Reading substitutions in a nanobody against a RelE/ParE family toxin

The target, a type II toxin-antitoxin system RelE/ParE family toxin from Methanoregula sp.: MDIVGFKTPELQAICESEREANRKLGAPCAKKLRTRLSEIQAAPFATNLPAGNPHELKRERAGEYSLSLVGLVRLTFVPANSPVPTKDGRIDWSKVNKVTIEYIGNYHDY

The starting nanobody: QVQLVESGGGLVQPGRSLRLSCAASGYTPNFNYKAWYRQAPGKQRELVASIFSSGYTSYADSVKGRFTISRDNGKNTVYLQMNSLKPEDTAVYYCNVGAGEYWGQGTQVTVSS

Predicted structure:
Amino acid sequence: MDIVGFKTPELQAICESEREANRKLGAPCAKKLRTRLSEIQAAPFATNLPAGNPHELKRERAGEYSLSLVGLVRLTFVPANSPVPTKDGRIDWSKVNKVTIEYIGNYHDY
Amino acid sequence: QVQLVESGGGLVQPGRSLRLSCAASGYTPNFNYKAWYRQAPGKQRELVASIFSSGYTSYADSVKGRFTISRDNGKNTVYLQMNSLKPEDTAVYYCNVGAGEYWGQGTQVTVSS
């Protein structure tokens, strides 16, 4: 999949700099992030992601797709296809091949 | 309980503009993904435009350059500005949040001379 953007400049820095990822996330989580980003880039579509319990989020985070990092820390992304692929009023993740990185953190704390 | 109310529909001549609004109840979460769909008589409901809380937008090919989706996170409201309206835009327009979970009742848009 093509990673075509990031929600914030801070998130971009974390994803594109090993030093910044280590500083913000710690070494184990930063290593996992690199693995997940590589898997995202290699997968043809979101549903082809091989690891990290890939799944769509619900409720207020519906529209995000989640991958595990370390512990409760997650990496999420949103579709960047134009238009967003849909089936029966829902996002069709089997046709999503362009993404924007949306969030890194623990959304369970809310 | 999620409550969505669409407004701004009506009858207009081709080439004119309408602005649709979808207001959520003050108790409704401000969902990350919001979309406008439309359904013409005898046709399937189709995606028109979508927007994320980050401001990223996408559009159906048939409306690109004419329609603009926007949101006001402070008011928990999503808008659809519809310019250069055509008869083929005639439909009931629905607000959607929760990636298909919650729908408004719809607002009729009719484009006719």
């Amino acid at each position: 999949m093509d990673i075509v953007g990031f929600k914030t400049p801070e998130l971009q820095a974390i994803c594109e700099s090993e030093r910044e990822a280590n500083r913000k996330l710690g070494a184990p989580c930063a290593k996992k992030l690199r693995t997940r980003l590589s898997e995202i880039q290699a997968a043809p579509f979101a549903t082809n992601l091989p690891a990290g319990n890939p799944h769509e989020l619900k409720r207020e985070r519906a529209g995000e797709y989640s991958l595990s990092l370390v512990g409760l820390v997650r990496l999420t992304f949103v579709p960047a296809n134009s238009p967003v692929p849909t089936k029966d009023g829902r996002i069709d993740w089997s046709k999503v091949n362009k993404v924007t990185i949306e969030y890194i953190g623990n959304y369970h704390d809310y | 309980q999620v409550q969505l109310v669409e407004s701004g529909g009506g009858l207009v001549q081709p080439g004119r503009s309408l602005r649709l609004s979808c207001a959520a109840s003050g108790y409704t979460p401000n969902f990350n993904y919001k979309a406008w769909y439309r359904q013409a008589p005898g046709k399937q409901r189709e995606l028109v435009a979508s927007i994320f809380s980050s401001g990223y937008t996408s559009y159906a090919d048939s409306v690109k350059g004419r329609f603009t989706i926007s949101r006001d996170n402070g008011k928990n409201t999503v808008y659809l500005q519809m310019n250069s309206l055509k008869p083929e835009d005639t439909a009931v327009y629905y607000c959607n949040v929760g990636a298909g979970e919650y729908w408004g009742q719809g607002t009729q848009v009719t484009v006719s001379s």

The site is mostly loops. Binder CDR1 meets target R59, E60, E64 and I91, CDR2 covers target K7, G63 and parts of the stretch from V78 to V84, and CDR3 touches target A62. The binder's framework rests on target V84 and G89. Residues are numbered sequentially along each chain, not by an antibody scheme.

All structures and outcomes here are computed, not measured. Each mutant is built from the best design so far, called the template, and compared with it. Substitutions are always in the binder.

Problem. What does Y56W do in CDR2?

Solution. It outperforms the starting design in silico by a wide margin and becomes the template. The tyrosine has no stable contact, whereas tryptophan lies against target P79, A80, N81 and V84. Its larger ring system probably covers loop surface that tyrosine leaves exposed.

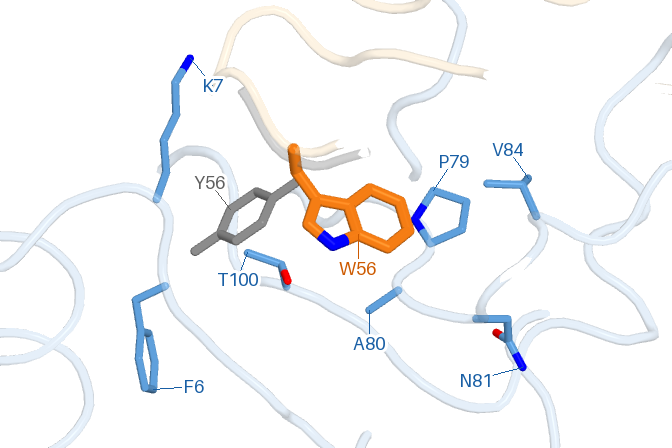
Y56W beside target P79, A80, N81 and V84, with the old side chain gray, the new one orange and target residues blue. The close-ups each come from a single predicted structure, whose polar contacts are dashed; the text goes by what most predictions agree on, which may be fewer bonds.

Problem. How does G100D fare in CDR3?

Solution. It is predicted to weaken binding greatly. The glycine only grazes target G89 and R90, and with aspartate the binder cannot be placed reliably. An acid might seem to suit the nearby arginine, but the loop may need glycine's small size or flexibility.

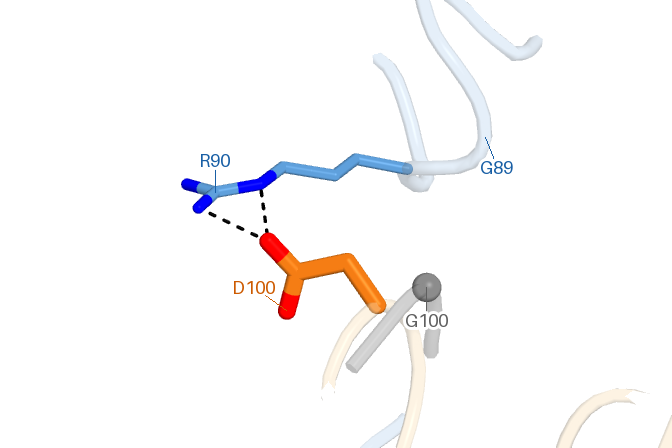
G100D with target G89 and R90.

Problem. What about the opposite charge, G100K?

Solution. This also underperforms heavily in silico. The light touch on target G89 and R90 again gives way to an uncertain placement. Since both charges fare alike, the likelier cause is losing glycine or introducing any charge here.

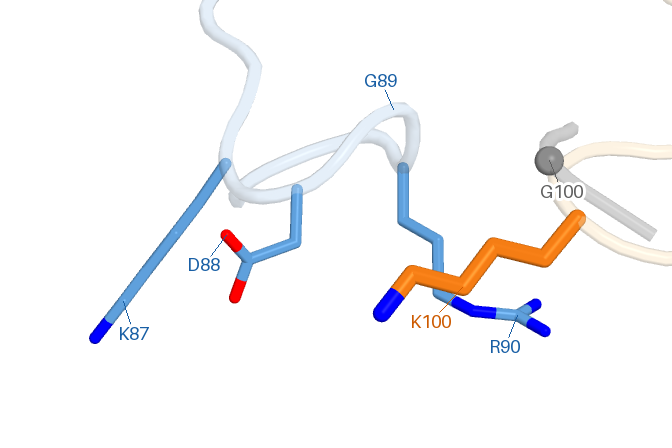
G100K laid onto the template's pose, near target K87, D88, G89 and R90.

Problem. What follows from W56Y/G98A, in CDR2 and CDR3?

Solution. The pair is predicted to weaken binding. Tyrosine hydrogen-bonds to the backbone of target A80 and N81 and still touches A80, but gives up P79 and V84. Binder A98 brushes target R59 and A62 as glycine did, and binder P29 gains contact with target E60. The result fits the earlier preference for tryptophan, though G98A may contribute.

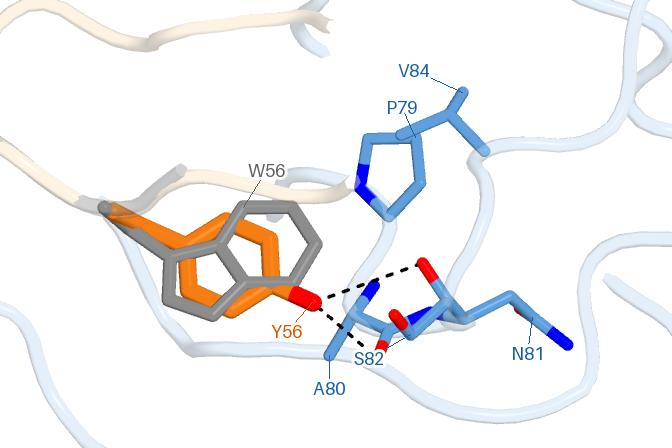
W56Y among target P79, A80, N81, S82 and V84.

Problem. How does A99T compare in CDR3?

Solution. It underperforms the template in silico. Threonine keeps alanine's contact with target A62 and adds I91, so an extra contact is no guarantee of improvement. A branched, partly polar side chain may fit this spot poorly.

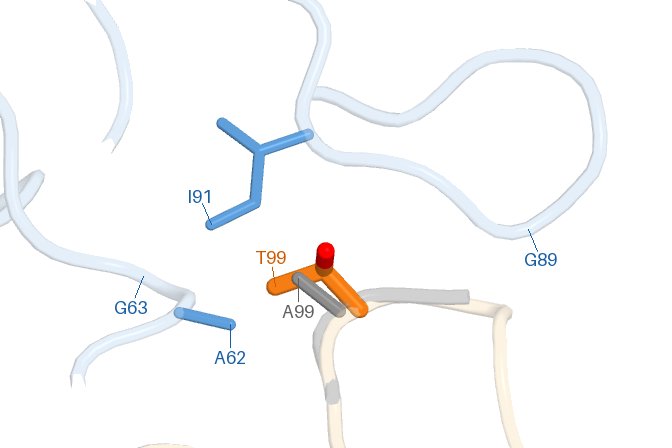
A99T near target A62 and I91.

Problem. And A99L at the same position?

Solution. Leucine is predicted to weaken binding sharply. Where alanine rests on target A62, leucine leaves no dependable binding arrangement. Taken with threonine, this suggests limited room, since the larger side chain costs more even though it is nonpolar.

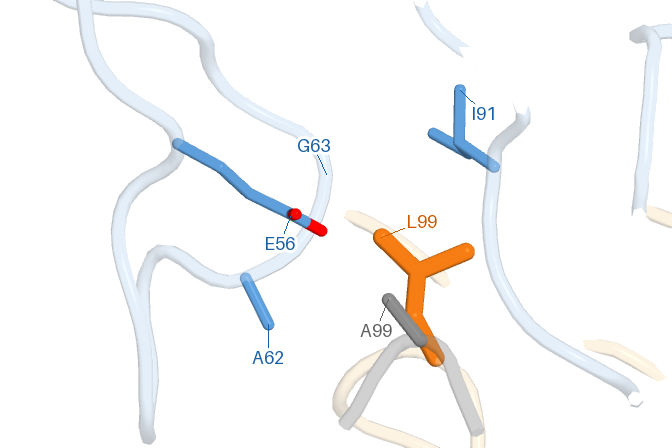
A99L near target A62, G63 and I91.

Problem. What happens with Y33K/S58T, in CDR1 and CDR2?

Solution. The mutant falls far behind the template in silico. Binder Y33 had leaned on target I91 and binder S58 on target S82, and now the complex is too uncertain to interpret. Putting a charge beside isoleucine is a plausible cause, but the two substitutions are not separated.

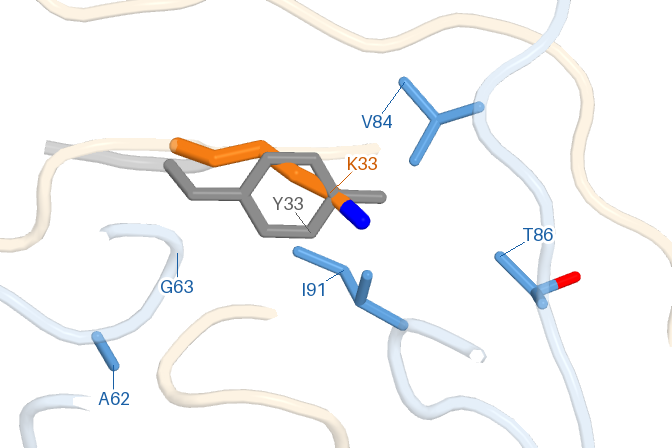
Y33K laid onto the template's pose, near target A62, G63 and I91.

Problem. How does S53R/N96F, in CDR2 and CDR3, turn out?

Solution. A large loss of binding is predicted, with no reliable placement. In the template, binder S53 hydrogen-bonds to target K7 and binder N96 skims target G89. Arginine could repel that lysine, and phenylalanine could crowd its surroundings, so either may be responsible.

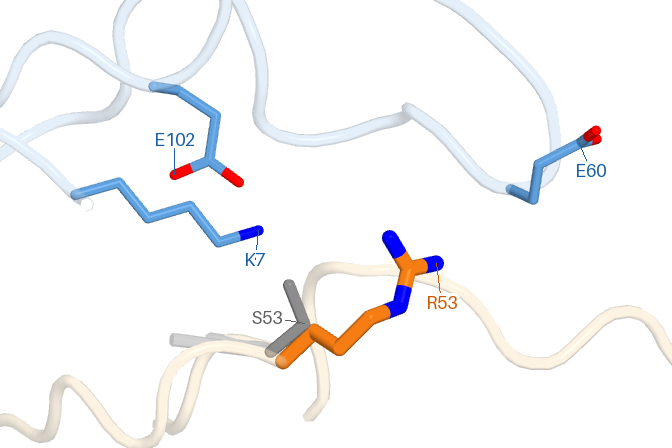
S53R laid onto the template's pose, near target K7, E60 and E102.

Problem. What does S50T do in CDR2?

Solution. It is predicted to strengthen binding and joins W56 in the template. Serine scarcely reaches target V84, while threonine sits against it, probably because the added methyl fills a small gap beside the valine. Binder P29 also gains contact with target E60, and binder A99 with target I91.

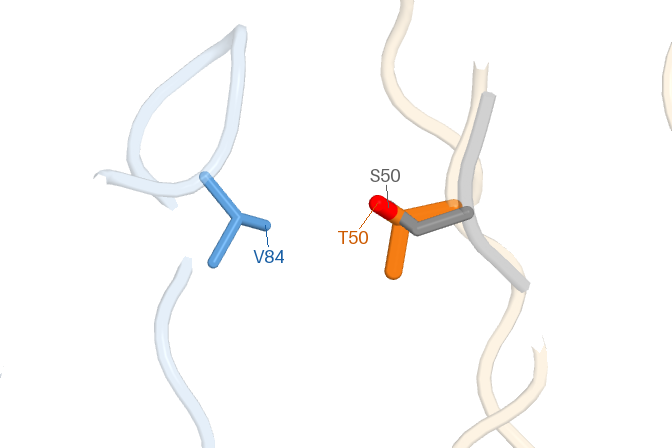
S50T beside target V84.

Problem. What comes of N32P/W56N, in CDR1 and CDR2?

Solution. It underperforms severely in silico, leaving the binder's position unresolved. Binder N32 had made a backbone-to-backbone hydrogen bond with target E60 and further bonds to target E64 and E102. Proline has neither a backbone NH nor a polar side chain. Asparagine at 56 is also unlikely to match tryptophan's coverage of target P79, A80, N81 and V84. Both substitutions could hurt.

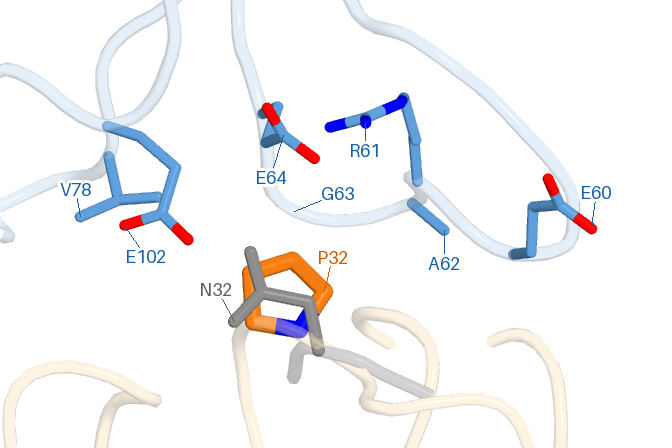
N32P near target E60, E64 and E102.

Problem. What is the effect of Y33F in CDR1?

Solution. It is predicted to weaken binding. Phenylalanine still meets target I91, but binder F52 loses target G63 and binder W56 loses target N81. The hydroxyl may help seat the binder, although no hydrogen bond from it to the target is seen.

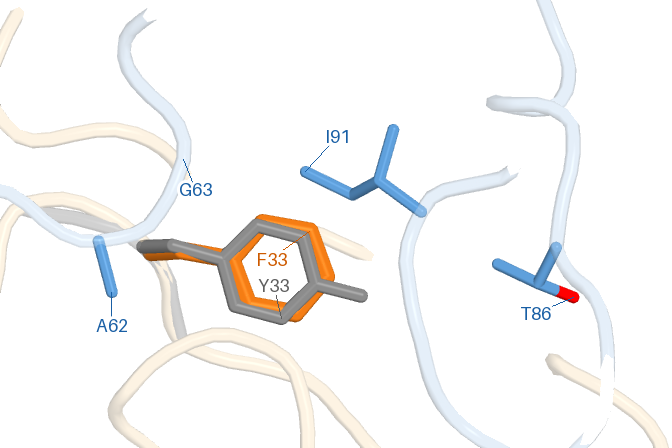
Y33F near target A62, G63, T86 and I91.

Problem. How does N96S fare in CDR3?

Solution. It underperforms markedly in silico. The faint contact with target G89 disappears, and CDR2 contacts shift: binder T50 loses target V84 and binder F52 loses target G63. Binder S58 trades packing on target S82 for hydrogen bonds to S82 and the V84 backbone. The local loss hardly explains so large an effect, so asparagine may support the binder's own shape.

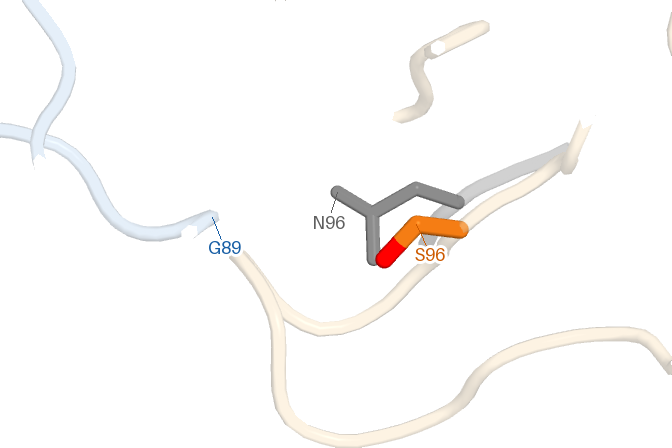
N96S near target G89.

Problem. What does F52H/Y59Q do in CDR2?

Solution. Predicted binding is much weaker, and no trustworthy arrangement emerges. Binder F52 had covered target G63, V78 and P79, while binder Y59 lay at the fringe of target S82 and P83. The more polar histidine may suit that greasy patch poorly, but this mutant alone cannot assign the cause.

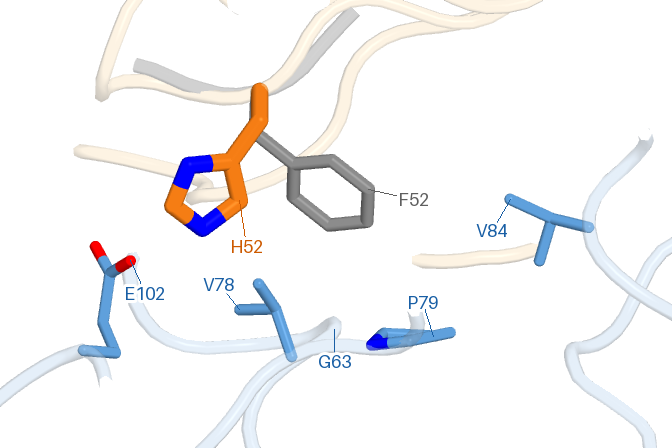
F52H laid onto the template's pose, near target G63, V78 and P79.

Problem. What is the result of P29G/K34M in CDR1?

Solution. It outperforms the template in silico, and both substitutions are carried forward. Glycine retains only a trace of proline's contact with target E60, and neither lysine nor methionine at 34 steadily touches the target. Yet binder Y27 now rests on target E60 and binder Y102 hydrogen-bonds to target R59, while binder W56 loses target P79. The benefit seems indirect, perhaps from loops settling differently, and cannot be credited to either substitution alone.

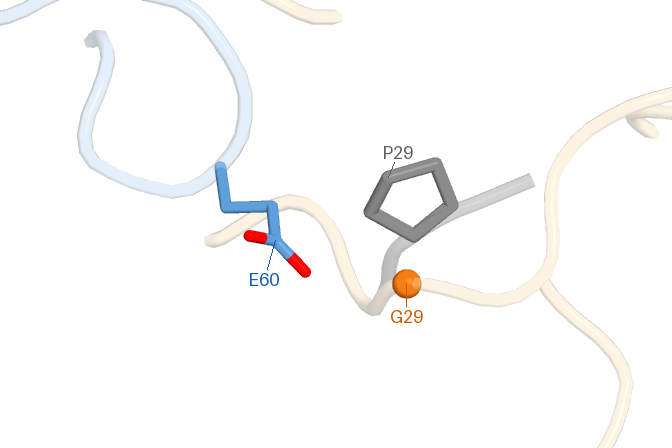
P29G beside target E60.

Problem. What does Y59Q do on its own?

Solution. Predicted binding is essentially unchanged, so the template stays. Glutamine, like tyrosine, just brushes target S82 and P83. This points to F52H as the costly half of the earlier pair, although the template has changed since then.

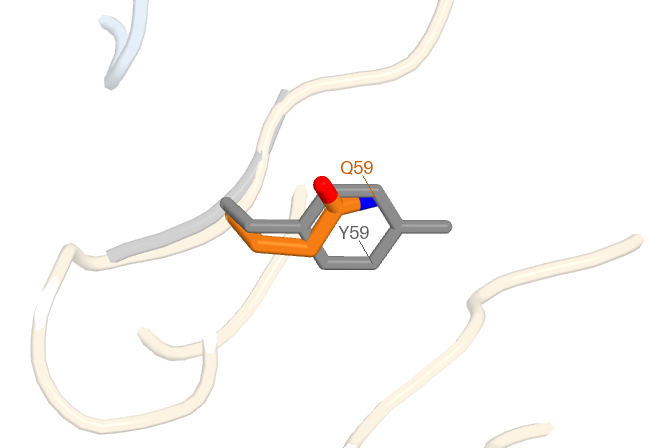
Y59Q, with no target residue close enough to be drawn.

Problem. How does S54Y compare in CDR2?

Solution. It performs about level with the template in silico and is not kept. Tyrosine preserves serine's contact with target K7 and extends to target V78 and T100. There appears to be room for a ring here, but the added contact brings no clear reward.

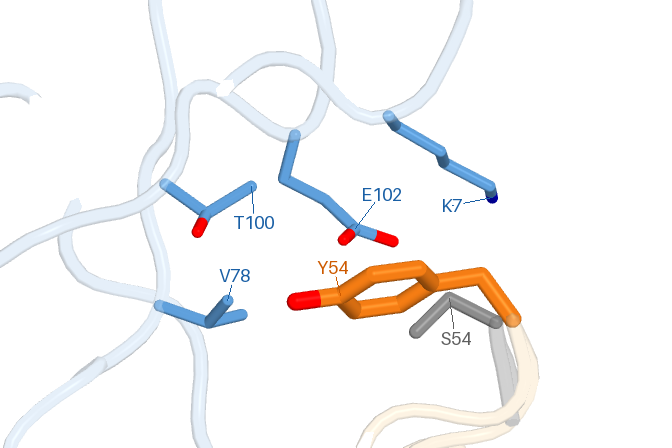
S54Y near target K7, V78 and T100.

Problem. What follows from S58L/Y59N in CDR2?

Solution. The pair is predicted to weaken binding. Serine touches target S82, while leucine also spreads over target A80, N81 and V84. Binder N59 replaces a glancing contact with a backbone hydrogen bond to target S82. However, binder W56 loses target A80 and N81, and binder F52 loses target G63. Leucine may compete with tryptophan for the same surface, though its effect is not isolated.

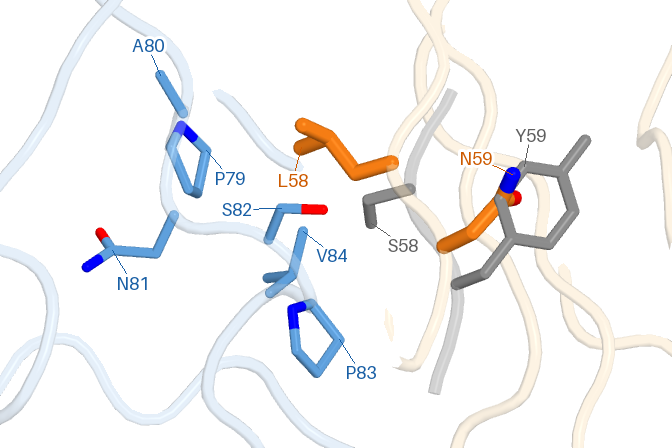
S58L/Y59N along target P79 to V84.

The best design carries P29G/K34M/S50T/Y56W. It far outperforms the starting nanobody in silico, and its interface is modelled with confidence.

Its sequence: QVQLVESGGGLVQPGRSLRLSCAASGYTGNFNYMAWYRQAPGKQRELVATIFSSGWTSYADSVKGRFTISRDNGKNTVYLQMNSLKPEDTAVYYCNVGAGEYWGQGTQVTVSS

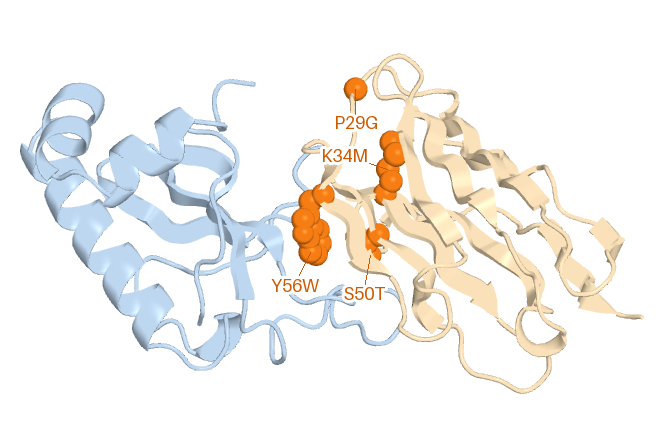
The whole final complex, with the target pale blue, the binder pale orange and side chains that differ from the start as orange spheres.

Against the target's V78 to V84 stretch, the predictions favor well-fitted nonpolar groups: binder W56 over A80, N81 and V84, binder T50 against V84, and binder F52 over V78, P79 and neighboring G63. Near target A62 and I91, they favor a small alanine at binder position 99 and tyrosine at 33. Binder Y37 and W103 cover target G89.

The charged part of the site is met largely by hydrogen bonds. Binder N32 engages target E60, E64 and E102, while binder E101 and Y102 engage target R59. The G29/M34 pair is favored as a unit.

The predictions argue against enlarging binder A99, putting a charge in place of G100, shortening N96 or removing the hydroxyl of Y33. Binder positions 54 and 59 tolerate the single substitutions tried. Extra contacts alone earn little on this target, and they are best avoided when they come at the expense of those made by binder F52 and W56.